Interviewer: The target is phosphoribosyl-AMP cyclohydrolase: MPFQFNAWVAFALGGVLGSLLTSYTHQVSFTPPTPASPITQEEILQAQKEWGDAIVRIGKAHGNNAAYQILAENIVDALYAYDEGPILFKPTKAAKKQFRPTEAEAISYFVTGIVPEDQGFALQPWSKVRFENSKIAIDSDSAVAIGNYYFTNARTGQDLKVEYTFGYQKANSGKLLINLHHSSLPYKPSP

The starting minibinder is: DFDFADIDEDQFKRMRRMMNEFMEAYGISPDDFSAKDARAAQAFIYRAMKKGEDVTPEDLADVLN

In silico complex, binder last:
């Protein structure tokens, strides 16, 4: 009968031979994950457009008496990496609860909810969001973009200039997810 | 109406999943779903979750009937 060697026999023998054979037979077979393709500048520009269009869409749904809160929940879940790990989020109009480490706190910023100070940034509403990038830095499956974005007030047509930083990571699906979002008003010098 | 401040993040995700399963089963987009009906469905899910009960897409369709 052919003798089959296994890790338990090798481990029970111990010592030098057991260590070598145990390491060999205990080796877990790994199929390495398919590497994500590197992030491209075009993917970042598309992610920016998707985010801006989403903000406009939420405000429009609110004005139409539609389920704008469910829409915002789905948008934040789809665009931000809250299901992947920690998110660094400091939105512009957050004074008391400045940082939004949880998904529910981020949703609250956009449409009101669990953070009492929130007025719903997306409920202004806005008619357009335009990005003006200063720098995009890409390192394989991670990227950071910094610049301005301009929110056009849907009622007045006037722009609000805001400074943004977005960090991105690539999901297993190949989709870019936001893992860093810092947003602030530009510094205003004294008159 | 309902204060959802007493739910944790796992409960919040479960409520969202139940709502989205209903909407997918019936081909509903949030843009075409009235805020009133969405709130009624959320309230039903919340009450069922507090009782430890499961909610199906058919249960939500019946509530909004």
């Amino acid at each position: 009968m052919p003798f089959q060697f296994n890790a338990w026999v090798a481990f029970a023998l111990g010592g030098v031979l057991g260590s070598l054979l145990t390491s060999y037979t205990h080796q877990v077979s790994f199929t390495p994950p398919t590497p994500a393709s590197p992030i491209t500048q075009e993917e970042i520009l598309q992610a920016q457009k998707e985010w801006g269009d989403a903000i406009v869409r939420i405000g429009k749904a609110h004005g139409n008496n539609a389920a704008y809160q469910i829409l915002a929940e789905n948008i934040v879940d789809a665009l931000y990496a809250y299901d992947e790990g920690p998110i660094l989020f400091k939105p512009t109009k957050a004074a008391k609860k400045q940082f939004r480490p949880t998904e529910a706190e981020a949703i609250s910023y956009f449409v009101t909810g669990i953070v009492p100070e929130d007025q719903g940034f997306a409920l202004q509403p806005w008619s357009k969001v335009r990005f003006e990038n200063s720098k995009i830095a890409i390192d394989s499956d991670s990227a950071v973009a910094i610049g301005n974005y301009y929110f056009t007030n849907a009622r007045t047509g006037q722009d609000l200039k805001v400074e943004y930083t977005f960090g991105y990571q690539k999901a297993n699906s190949g989709k870019l997810l936001i893992n860093l979002h810092h947003s602030s008003l530009p510094y205003k010098p004294s008159p | 109406d309902f204060d959802f401040a007493d739910i944790d993040e796992d409960q919040f995700k479960r409520m969202r999943r139940m709502m989205n399963e209903f909407m997918e089963a019936y081909g509903i987009s949030p843009d075409d779903f009235s805020a009133k009906d969405a709130r009624a469905a959320q309230a039903f899910i919340y009450r069922a979750m507090k009782k430890g009960e499961d909610v199906t897409p058919e249960d939500l369709a019946d509530v909004l009937n």

All structures and binding outcomes here are computed predictions, not measurements.

How does the binder fare with Pro30→Val + Asp31→Leu + Ala35→Tyr?

Designer: It scores below the start, which remains our template, the best design so far. In the binder's loop, Val30 loses proline's backbone hydrogen bond to target Ala67, and Leu31 gives up the salt bridge to target Arg57. Tyr35 in helix 2 adds packing against target Asn65 and Tyr68, apparently too little to compensate.

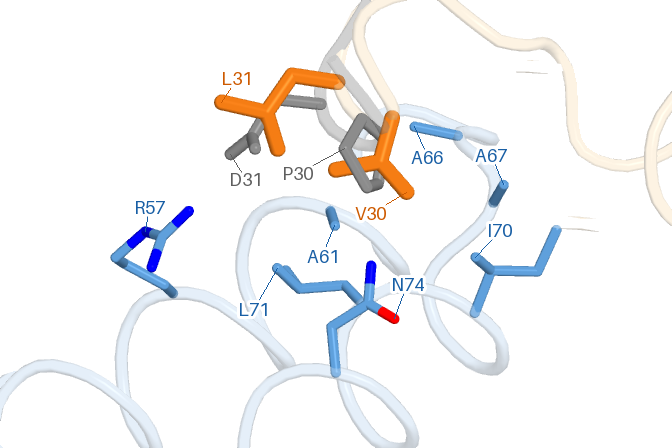
Pro30→Val + Asp31→Leu near target Arg57, Ala67 and Leu71, with old side chains gray, new ones orange and target residues blue. These views use one predicted model apiece and draw its polar contacts as dashes; a bond that most other predictions lack is treated as absent in the text.

Interviewer: What about Phe12→Tyr + Met19→His + Ala38→Glu?

Designer: Predicted affinity falls sharply, and no reliable pose emerges. The original residues rest against the target's Ile107, Ile70 and Ala67 respectively, so more polar replacements may suit these hydrophobic surfaces poorly.

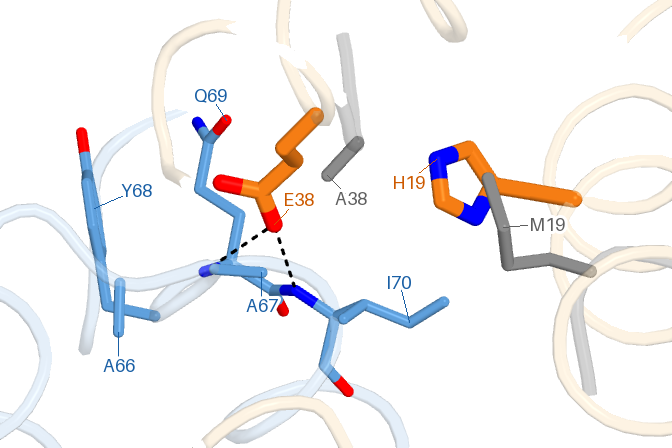
Ala38→Glu + Met19→His near target Ala67, Gln69 and Ile70.

Interviewer: And Glu9→Arg + Phe12→Gln + Ser34→Thr?

Designer: That scores far below the template. In helix 1, Arg9 gains a salt bridge to target Asp83, but Gln12 loses the ring's packing against target Glu73 and Ile107. Loop residue Thr34 only grazes the target, as serine does.

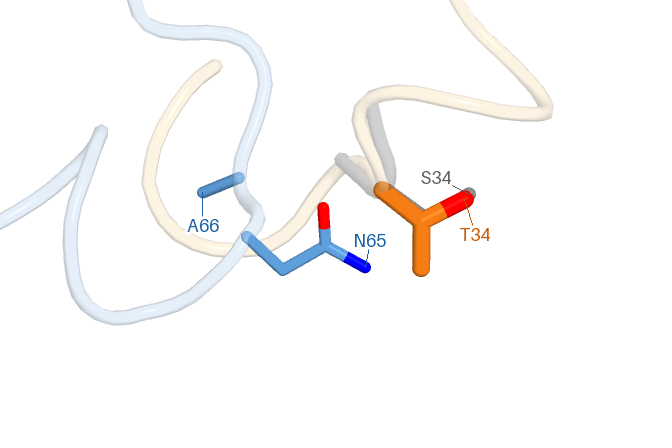
Ser34→Thr beside target Asn65 and Ala66.

Interviewer: What happens with Phe4→Arg + Asp31→Glu + Ala38→Phe?

Designer: Predicted affinity rises, and this becomes the template. The pose shifts, with loop residue Arg4 now lying against target Gly113 and Ile114. Glu31 preserves the charge pairing with target Arg57, while the larger Phe38 extends beyond target Ala67 to Gln69 and Ile70. The extra packing plausibly helps, though no single mutation can be credited.

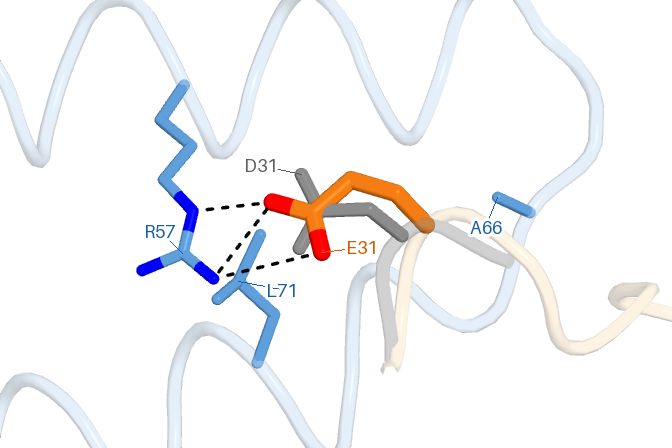
Asp31→Glu near target Arg57, Ala66 and Leu71.

Interviewer: How about Arg4→His + Pro30→Trp + Ala35→Asn?

Designer: It scores far below the new template. His4 and Asn35 keep their predecessors' contacts, but Trp30 loses the backbone bond to target Ala67 and the packing against Ile70. The binder's Glu31 also parts from target Arg57, suggesting that the bulky ring disturbs the loop.

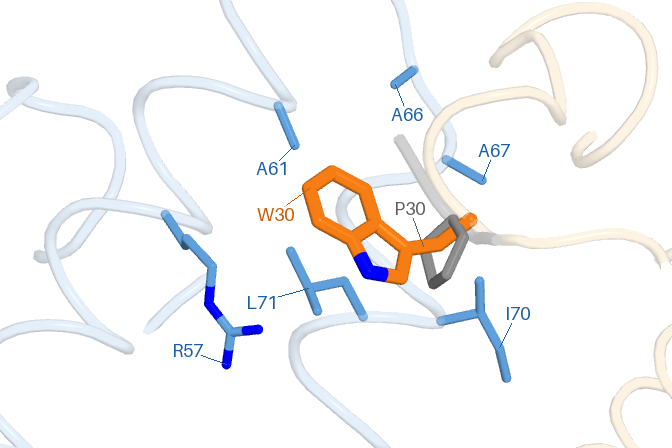
Pro30→Trp among target Ala61, Ala67, Ile70 and Leu71.

Interviewer: What does Glu9→Ser + Met19→Phe + Asn20→Thr do?

Designer: These helix 1 mutations bring a large fall in predicted affinity. The pose moves and Ser9 loses a marginal contact, yet Phe19 still meets target Ile70 and Thr20 still hydrogen-bonds to target Asn74. The contacts don't explain the fall.

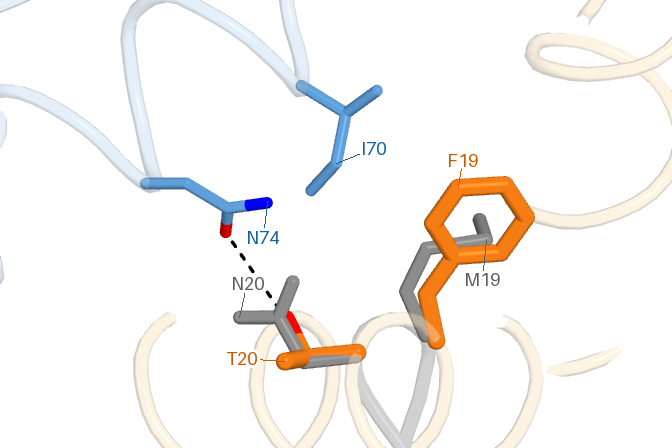
Asn20→Thr + Met19→Phe near target Ile70 and Asn74, with the old binder overlaid on the new pose.

Interviewer: And Asn20→Arg + Phe33→Val + Phe38→Ser?

Designer: This scores below the template. Arg20 trades a hydrogen bond to target Asn74 for a salt bridge to Asp77, and Val33 keeps the loop's backbone bond to target Ala67. Little Ser38 cannot reach target Gln69, and the binder's Arg16 loses packing, both possible costs.

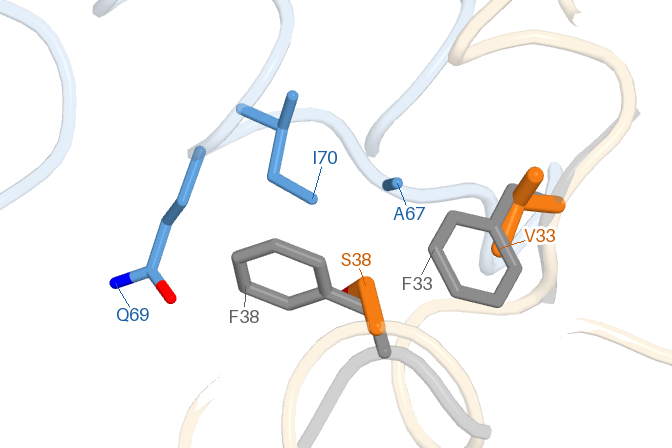
Phe38→Ser + Phe33→Val beside target Ala67, Gln69 and Ile70.

Interviewer: Where does Lys13→His + Met23→Phe + Glu31→Leu land?

Designer: Far below the template, without a dependable pose. Lys13 has little contact to lose, but Leu31 cannot form the salt bridge to target Arg57, and Phe23 in helix 1 might crowd target Ile70.

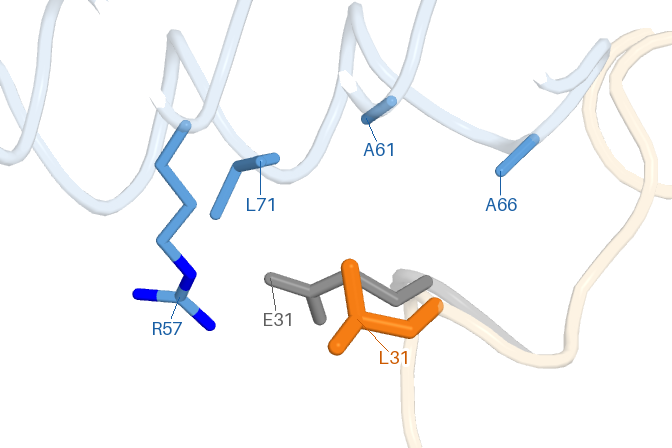
Glu31→Leu near target Arg57 and Leu71, with the variant overlaid on the template's pose.

Interviewer: What about Phe12→Tyr + Glu31→Ile + Ala35→Arg?

Designer: Predicted affinity falls steeply, and the binder's placement is uncertain. Ile31 removes the acid facing target Arg57, while Tyr12 adds a hydroxyl where phenylalanine meets target Ala104 and Ile107. Either could hurt, as could Arg35 near target Asn65.

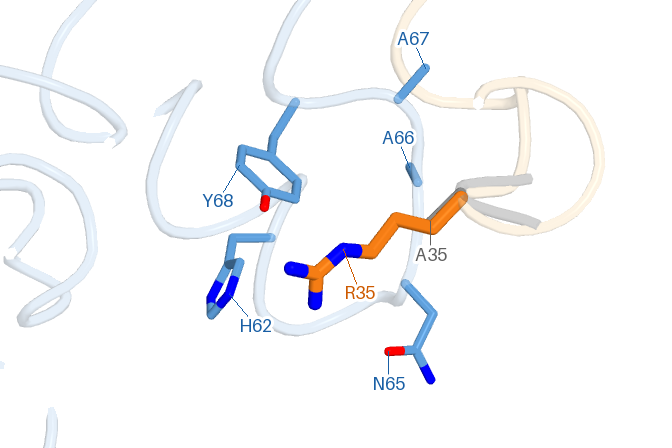
Ala35→Arg near target Asn65 and Tyr68, with the variant overlaid on the template's pose.

Interviewer: And Phe12→Asn + Ala35→Glu + Phe38→Arg?

Designer: It scores about level, so the template stays. In a shifted pose, Asn12 loses steady contact, Glu35 keeps the backbone bond to target Asn65, and Arg38 lies along target Ala67 and Ile70 while hydrogen-bonding to Gln69. The binder's Arg16 swaps a salt bridge from target Asp77 to Glu73. These new contacts may offset losing Phe12.

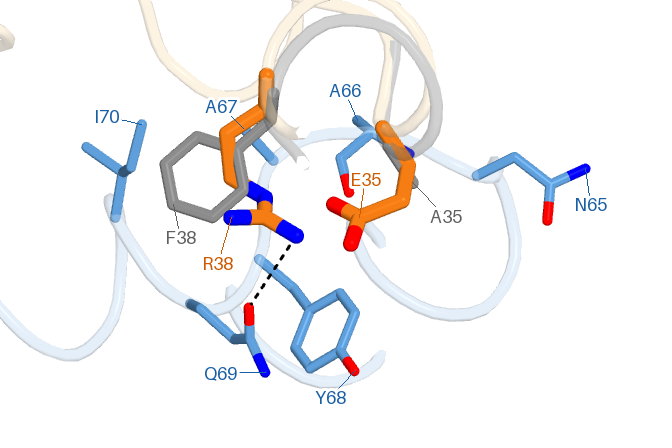
Phe38→Arg + Ala35→Glu near target Asn65, Ala67, Gln69 and Ile70.

Interviewer: How does Glu9→Arg + Ala35→Ile + Phe38→Leu compare?

Designer: It scores far below the template. Arg9 finds no steady partner, and although Ile35 adds packing against target Ala66 and Tyr68, Leu38 misses target Gln69. The pose also changes, separating the binder's Phe12 from target Ala104 and Ile107, so both helices may be less well seated.

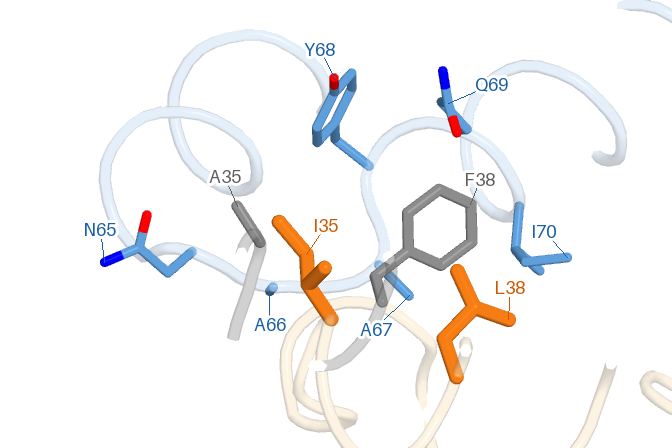
Ala35→Ile + Phe38→Leu along target Asn65 through Ile70.

Interviewer: What happens with Met23→Leu + Ala35→Leu + Arg39→Gln?

Designer: This scores above the template and replaces it. Leu23 maintains the hydrophobic contact with target Ile70, and Leu35 reaches target Tyr68 while keeping its backbone bond to Asn65. Position 39 has no steady contact either way. The binder's Asn20 and Glu31 gain packing against target Ile70 and Leu71 respectively, so the benefit may be spread out.

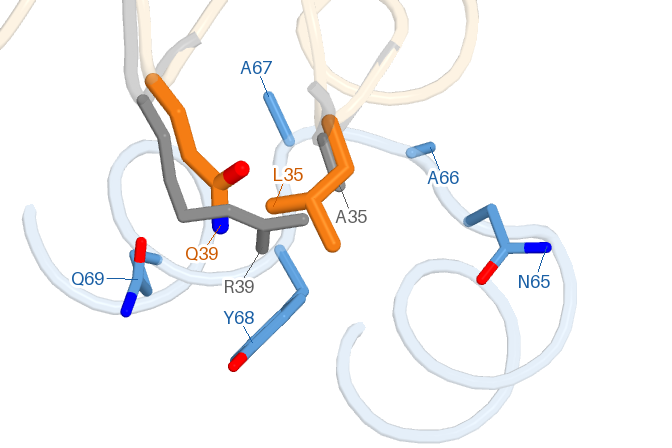
Ala35→Leu + Arg39→Gln near target Asn65, Tyr68 and Gln69.

Interviewer: And Arg4→Lys + Glu31→Lys + Phe33→Asn?

Designer: Predicted affinity falls a long way, leaving no trustworthy pose. Lys31 would put a positive charge opposite target Arg57, and Asn33 removes a ring resting on target Ala67. Repulsion is plausible, but these loop mutations can't be separated.

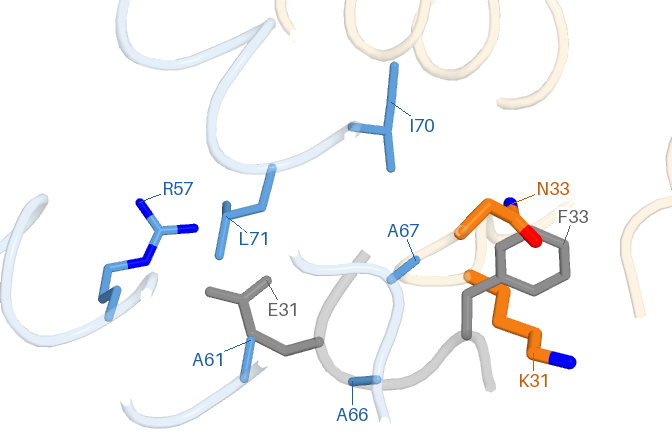
Glu31→Lys + Phe33→Asn near target Arg57 and Ala67, with the variant overlaid on the template's pose.

Interviewer: What about Glu9→Tyr + Met19→Ala + Phe33→Tyr?

Designer: The variant scores far below the template. Tyr9 only brushes target Ala104, short Ala19 loses target Ile70, and Tyr33 retains just its backbone bond to target Ala67. The binder repositions and its Phe12 loses its packing. New salt bridges from its Lys13 and Arg17 seem a poor substitute.

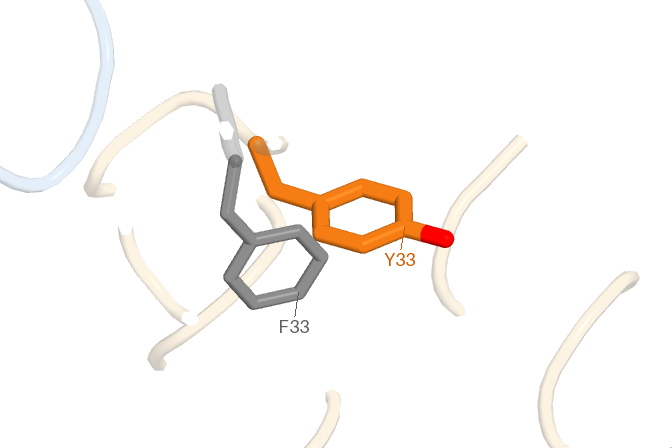
Phe33→Tyr, with the old binder overlaid on the new pose and no target residue near enough to draw.

Interviewer: How about Arg16→His + Asn20→Asp + Phe38→Leu?

Designer: Predicted affinity falls heavily, and the pose is unresolved. Shorter, mostly neutral histidine is unlikely to reproduce Arg16's salt bridges from helix 1 to target Asp77 and Glu103. Asp20 would add negative charge near that acidic patch, and Leu38 removes the ring touching target Gln69.

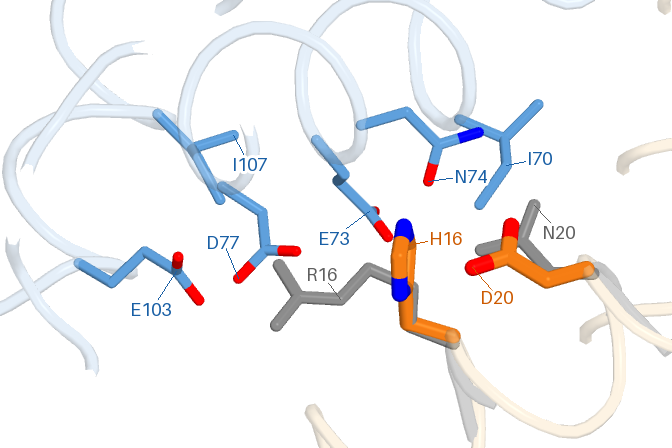
Arg16→His + Asn20→Asp near target Asn74, Asp77 and Glu103, with the variant overlaid on the template's pose.

Interviewer: And Arg4→Val + Phe12→His + Phe38→Tyr?

Designer: Predicted affinity is essentially unchanged, and the template stays. Val4 hardly reaches target Ile114, while Tyr38 preserves phenylalanine's contacts. His12 loses target Ala104 and Ile107 but hydrogen-bonds to Glu73, which may compensate.

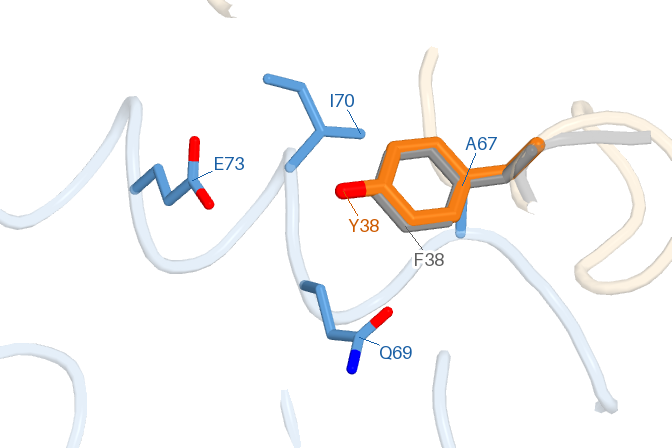
Phe38→Tyr near target Ala67, Gln69, Ile70 and Glu73.

Interviewer: Which design is best overall?

Designer: The one carrying Phe4→Arg + Met23→Leu + Asp31→Glu + Ala35→Leu + Ala38→Phe + Arg39→Gln, which scores above the start and has a confidently predicted interface: DFDRADIDEDQFKRMRRMMNEFLEAYGISPEDFSLKDFQAAQAFIYRAMKKGEDVTPEDLADVLN

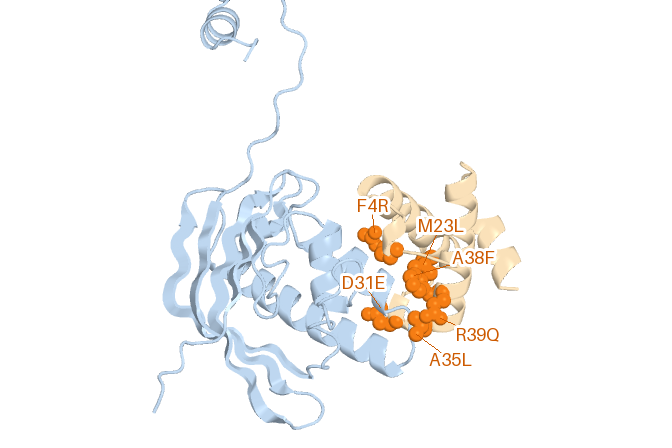
The final complex, with the target pale blue, the binder pale orange and side chains that differ from the start as orange spheres.

Interviewer: What does this target want from a binder?

Designer: The predictions favor hydrophobic cover around target Ile70, supplied by the binder's Met19, Leu23, Pro30 and Phe38. Position 38 seems best served by a side chain that also reaches target Gln69, as phenylalanine, tyrosine and arginine do. Backbone hydrogen bonds link binder positions 30 and 33 to target Ala67, and 35 to target Asn65. Leucine at 35 is favored, though reaching target Tyr68 guarantees nothing by itself.

They also favor matched polar partners: an acid at binder position 31 for target Arg57, Arg16 for target Asp77 and Glu103, and Asn20 for target Asn74. The binder's Arg4 and Phe12 add packing but appear replaceable in some combinations.

The predictions argue against removing the acid at 31, replacing Pro30 or Met19, or putting tyrosine at 12 or leucine at 38. Because the mutations come in groups, each of these preferences remains an inference.